The target was an (S)-ureidoglycine aminohydrolase cupin domain-containing protein from Gammaproteobacteria.

Target sequence: MAQNIDSILNFAKLDTAIERYKLDTEKVLMGDPEQELQNHYSSDCEQFHAGVWQGDIGTWKVSYSEHEYCEILAGASKVTDKNGHSITVKTGDRFVIPAGFEGTWEVLDNCRKVYVIFESNAQ

Starting minibinder sequence: QKSLEEMKKMVRRILFIYERGGTASGDDPSKEAEKLAEKLIEEFEKKFGVKSITIKEMRKILQ

Structure prediction before any mutation:
Amino acid sequence: MAQNIDSILNFAKLDTAIERYKLDTEKVLMGDPEQELQNHYSSDCEQFHAGVWQGDIGTWKVSYSEHEYCEILAGASKVTDKNGHSITVKTGDRFVIPAGFEGTWEVLDNCRKVYVIFESNAQ
Amino acid sequence: QKSLEEMKKMVRRILFIYERGGTASGDDPSKEAEKLAEKLIEEFEKKFGVKSITIKEMRKILQ
């Protein structure tokens, strides 16, 4: 089907449902963090997703099967790899977490970000 | 027409939660997210008069 102006999704004009979840206890290292998510777009092939995420203060294990572009809109987080090396990301930072990354995500101050996810269905 | 778009919107929501709910990182969904996805599938079945739809069948709706 052809795409036109009406096919363009402006996050500000969408009524995307807000999904809220607690993480599984075995993944949580600190706190009792809840995640809030508005996934504004998923391609029909399910390989491309875009939306907004917000996380409460806490620390949890992460394992990325996908490439994720992130832009921090508010707050701050600390990402640590399996070797114990860390970066801190804060409002205005833009970065990519590549597929295969494993470590921890710590929310230092209620963190809100835009994400774009790519995960290939091909093996 | 309107019904198909409404169906696709609900399918996209269900599939995303089923694949990624409760994780910021593309990990398997949390147990809470799995339960929500199951509940939403039941709502979808009732709303559209469909019995025991599978994830594979829902993906075909998008295609």

All structures and binding outcomes described here come from computation, and none was measured experimentally.

The first variant, R12→K in helix 1 of the binder, was predicted to strengthen binding. Lysine preserved arginine's salt bridge to target D44, packed against target S42 and D44, and hydrogen-bonded to the S42 backbone. Elsewhere, binder K8 paired with target D44, F16 reached target Y115, and L62 met target E46. The smaller cationic group may have let the helix settle more closely. This variant became the working design.

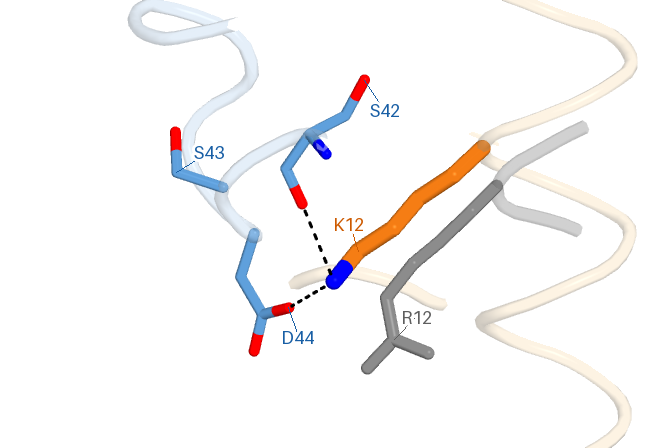
R12→K beside target S42, S43 and D44, with the old side chain gray, the new one orange and target residues blue. Dashes in these pictures mark polar contacts in a single prediction; the description keeps to bonds found in a majority of the models.

I17→T/T23→I was a much poorer predicted binder and could not be placed reliably on the target. In the working design, I17 in helix 1 lay against target E19, while T23 in the following loop touched target W60 and hydrogen-bonded to the backbone of target K61. The mutations shortened a hydrophobic side chain and removed a hydroxyl, and either could have mattered.

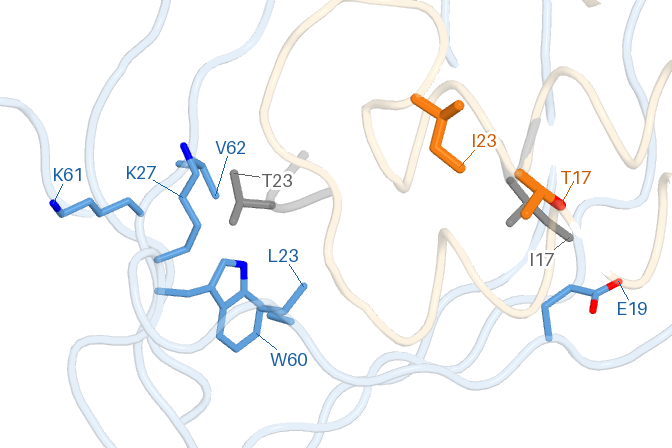
I17→T/T23→I overlaid on the working design's pose, with target E19, W60 and K61.

In helix 2, E32→Q was expected to reduce affinity. Glutamine retained the packing and backbone hydrogen bond with target K22, but the contact with target Y21 disappeared, as did the packing of binder R13 on target E19. Since the two side chains are similar in shape, the loss of charge may have contributed.

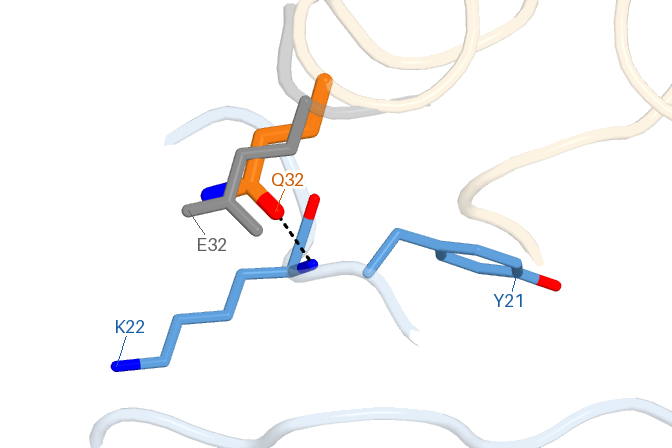
E32→Q with target Y21 and K22.

K12→N/I17→H was predicted to be severely damaging, and no dependable complex emerged. Asparagine lacks the reach and charge with which binder K12 engaged target S42 and D44. Histidine put a polar ring where binder I17 had packed against target E19. The two effects could not be separated.

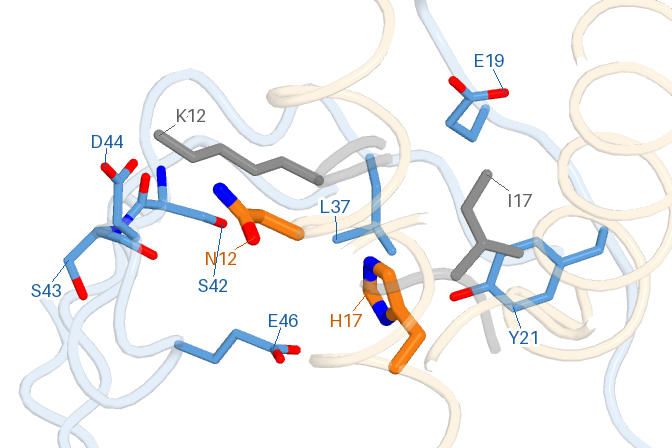
K12→N/I17→H superimposed on the working design's pose, near target E19, S42 and D44.

A large reduction in affinity was expected for S30→L/R59→Y, whose binding mode was uncertain. Binder S30, in the loop before helix 2, had hydrogen-bonded to the backbone of target K22 and rested against target L23. Binder R59, in helix 3, had formed a salt bridge with target E46. Leucine added bulk without a hydroxyl and tyrosine removed the charge, so both sites were plausible causes.

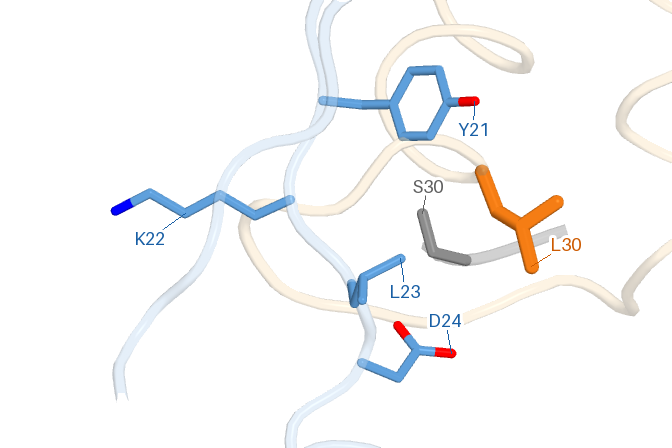
S30→L from the double variant, overlaid on the working design's pose beside target residues Y21 to D24.

L62→M, near the end of helix 3, gave a poorer predicted binder. Leucine had packed against target E46, whereas methionine lay against target D44, and binder R13 again lost its packing on target E19. Branched leucine may fit the surface at E46 better than a flexible, unbranched chain.

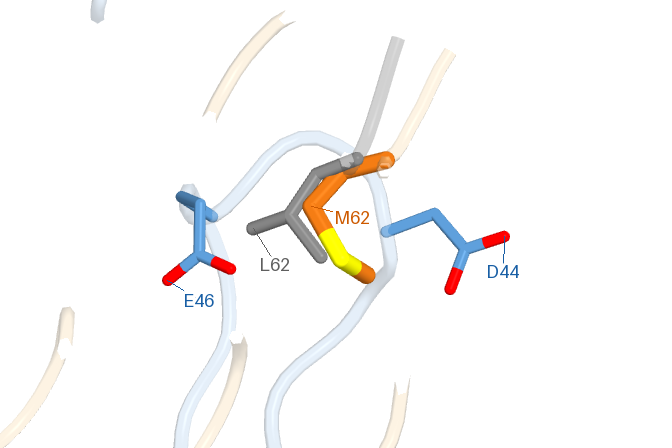
L62→M with target D44 and E46.

The loop mutation A24→S was predicted to be tolerated, with essentially no change in binding. Alanine had packed against target V62 and Y64, which serine only grazed. The hydroxyl brought no evident benefit, and the working design still carried R12→K alone.

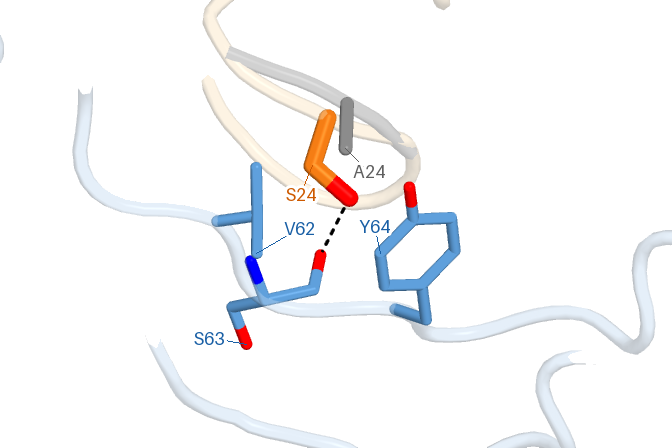
A24→S with target V62, S63 and Y64.

E19→K/R20→Y, in helix 1, was expected to enhance affinity. Binder E19 had sat near the like charge of target E46, and the lysine replacing it formed a salt bridge with target E119. Binder R20 had paired with target E66 and E119 and hydrogen-bonded to target H49. Tyrosine instead packed against H49, E66 and I117 of the target and hydrogen-bonded to E119.

Together, the mutations appeared to relieve repulsion and add aromatic packing while keeping a positive partner for E119. Binder D27 lost its salt bridge to target K27, and binder R13 its packing on target E19. Both mutations entered the working design, though their individual contributions were unresolved.

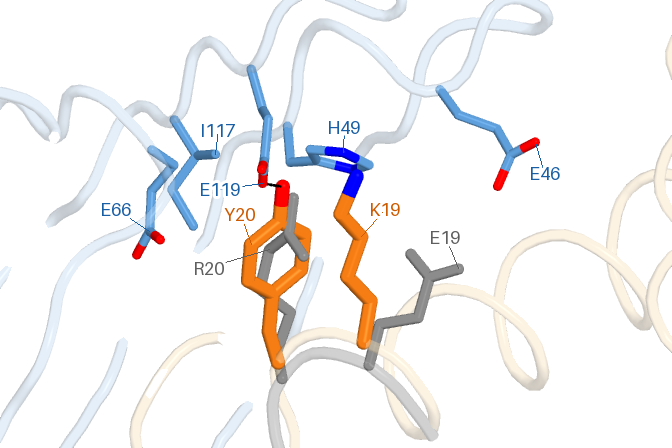
E19→K/R20→Y among target E46, H49, E66, I117 and E119.

S30→M was predicted to weaken binding sharply, leaving no trustworthy model of the complex. Methionine cannot offer a hydroxyl to the backbone of target K22 and needs more room beside target L23. This suggested that the leucine tried earlier at this position could also have been harmful on its own.

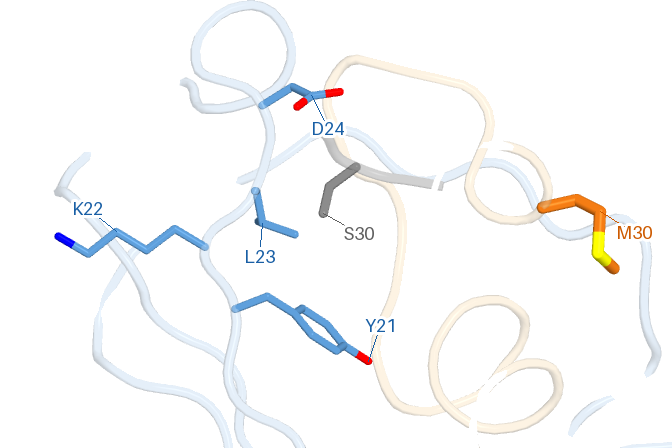
S30→M laid onto the working design's pose, with target residues Y21 to D24.

K12→L/F16→M was a far poorer predicted binder, with no well-defined placement. Leucine removed the charge facing target D44 and the hydrogen bond donor for the target S42 backbone. Binder F16, a turn further along helix 1, had nestled among target L37, N39, H49, Y115 and I117. Methionine may fill that site less well than a flat ring, although its effect was not isolated.

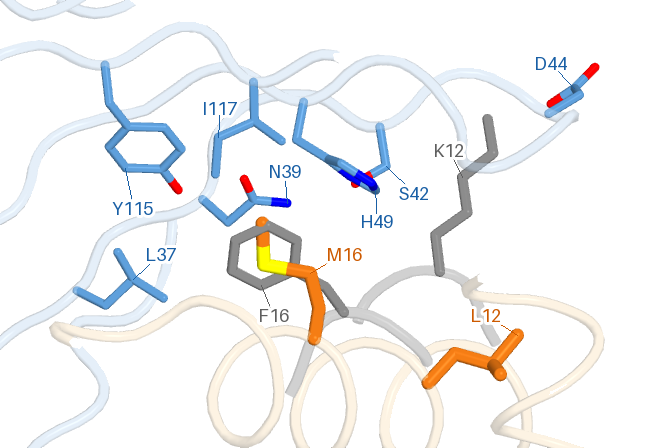
K12→L/F16→M with target L37, N39, S42, D44, H49, Y115 and I117.

For F16→P/G26→H, the prediction was again severely damaging, and the binder's position remained unresolved. Proline removed the ring from the site around target L37 and Y115, and it tends to disrupt helices. Binder G26 had only brushed target S63 and S65, but histidine could have restricted the loop's conformation. Neither mutation could be singled out.

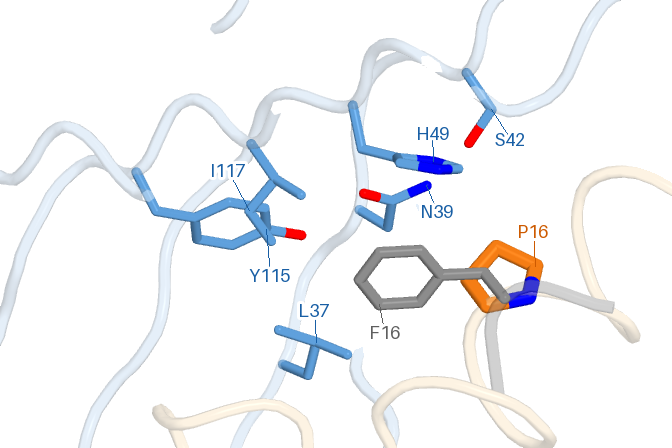
F16→P from the double variant, with target L37, N39, H49, Y115 and I117.

K19→F/E32→S was expected to reduce affinity greatly. Phenylalanine gave up the salt bridge to target E119 and found no consistent partner. Serine still hydrogen-bonded to the backbone of target K22 but no longer packed against target Y21 or K22. A new contact between binder I17 and target Y21 apparently did not offset these combined losses.

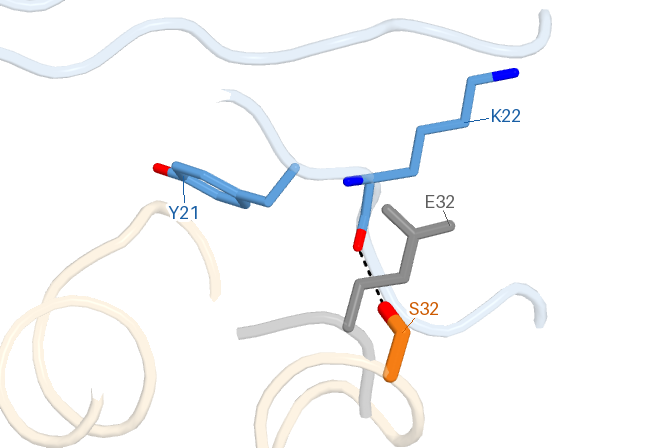
E32→S from the double variant, beside target Y21 and K22.

E32→Q, now in the working design containing K19 and Y20, was again predicted to weaken binding. This time glutamine kept glutamate's contacts with target Y21 and K22, so lost Y21 packing could not explain both results. Binder G26 gained a backbone hydrogen bond to target E66, but binder S30 disengaged from target K22 and L23, and binder L36 from target E19. The carboxylate may help position this region, although the contacts did not show how.

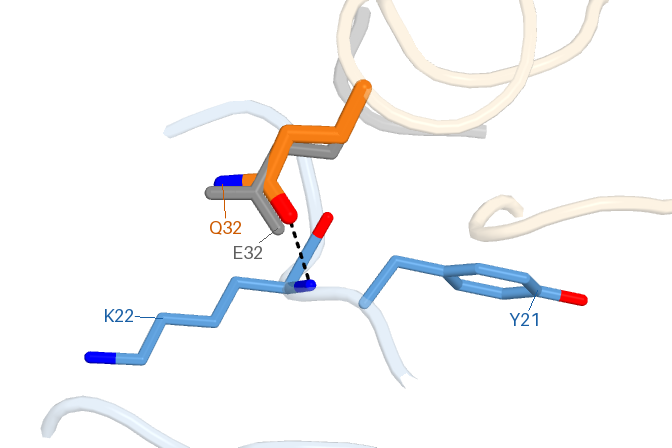
E32→Q in the updated working design, with target Y21 and K22.

With L62→S, predicted binding weakened markedly. The small polar side chain lost leucine's packing on target E46 and made no lasting contact of its own. In helix 1, binder K8 lost its salt bridge to target D44 and binder K12 its packing on target S42. Taken with the methionine result, this suggested that leucine's size and shape help seat the binder against the acidic target loop.

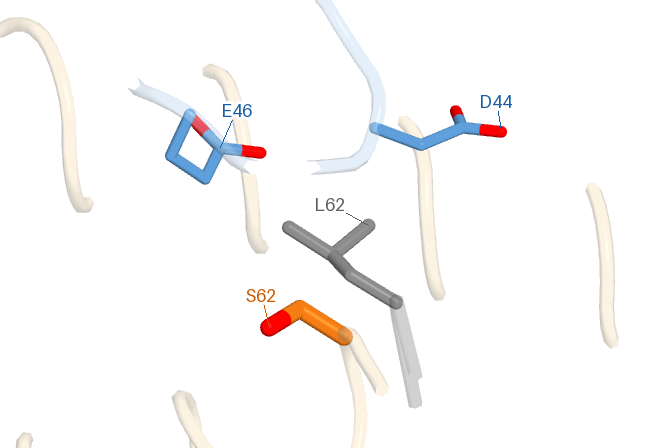
L62→S with target D44 and E46.

I17→T alone was predicted to be highly damaging. Threonine packed against target Y21 and L37 instead of target E19. Binder F16 also lost target I117, and binder S30 lost target K22 and L23, which suggested that the shorter, more polar residue shifted the wider interface. This mutation could account for much of the earlier I17→T/T23→I result, leaving the role of T23 open.

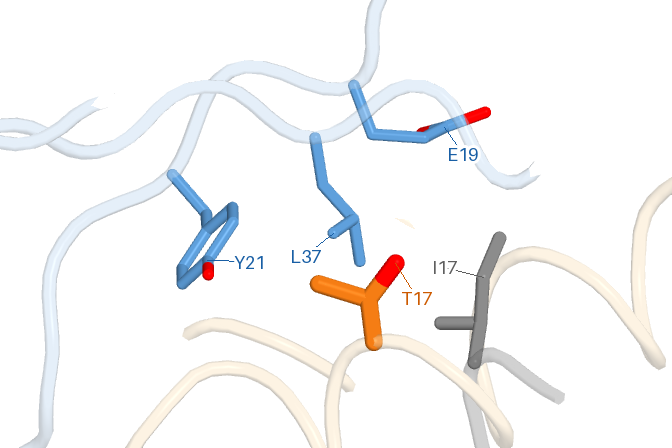
I17→T with target E19, Y21 and L37.

S30→N produced a much poorer predicted binder that could not be positioned with confidence. Asparagine can form hydrogen bonds, so polarity alone did not substitute for serine next to target K22 and L23. Leucine, methionine and asparagine are all larger than serine, consistent with a tight space or a need for its particular hydrogen bond geometry.

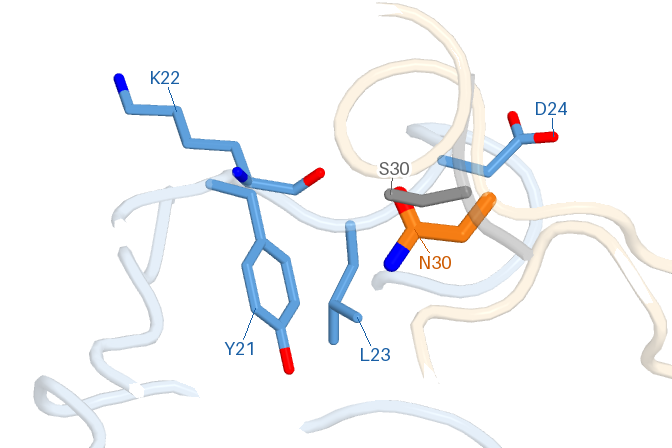
S30→N superimposed on the working design's pose, beside target residues Y21 to D24.

L15→R/S25→A was predicted to be advantageous. In helix 1, leucine had scarcely reached target E46, whereas arginine packed against it and formed a salt bridge. In the loop, serine had touched target S63, while alanine lay against target K27 and K61. Binder R13 gained packing on target A17, and binder R59 no longer packed on E46. The new charge pair was a plausible source of the gain, but the mutations were only assessed together. Both were retained.

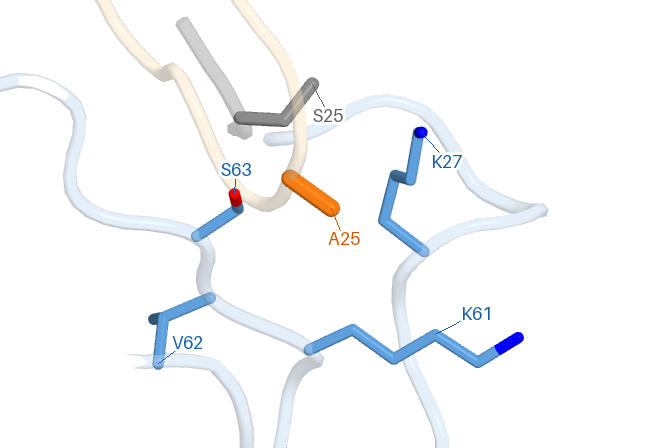
L15→R/S25→A with target K27, K61, V62 and S63.

The best design overall carried R12→K/L15→R/E19→K/R20→Y/S25→A. It had a confidently modelled interface and was a far better predicted binder than the starting design.

Final sequence: QKSLEEMKKMVKRIRFIYKYGGTAAGDDPSKEAEKLAEKLIEEFEKKFGVKSITIKEMRKILQ

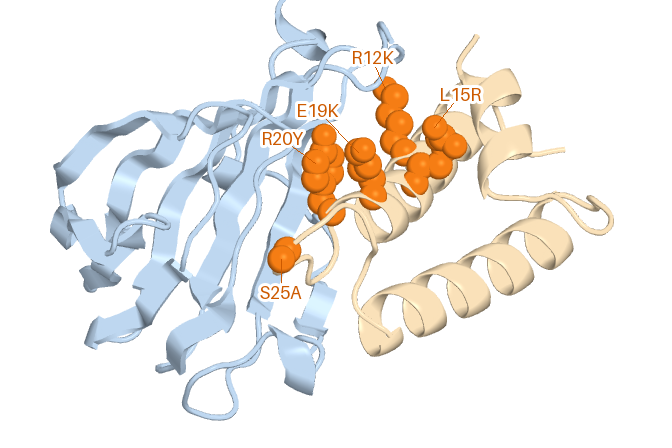
The final complex, with the target pale blue, the binder pale orange and side chains that differ from the start shown as orange spheres.

For this target, the predictions favored a positively charged helix 1 facing the acidic surface. Binder K8 and K12 paired with target D44, K9 with D15, R13 with E19, R15 with E46, and K19 with E119. Lysine was preferred to arginine at binder position 12. Within this charged face, the favored design placed aromatic rings at binder F16, against target L37, N39, H49, Y115 and I117, and at Y20, whose hydroxyl reached target E119. Support for positions 15, 16, 19 and 20 came from paired mutations and modelled contacts.

Single mutations gave the clearest evidence for keeping branched hydrophobic residues at binder I17 and L62, a small hydroxyl side chain at S30, and the acidic E32, the last two contacting the backbone of target K22. The favored loop had small residues at positions 24 and 25, with serine tolerated at 24. The predictions argued against enlarging S30, neutralizing E32, making I17 or L62 smaller and polar, or exchanging L62 for methionine. Paired mutations further cautioned against removing the charges at K12 and K19 or the ring at F16.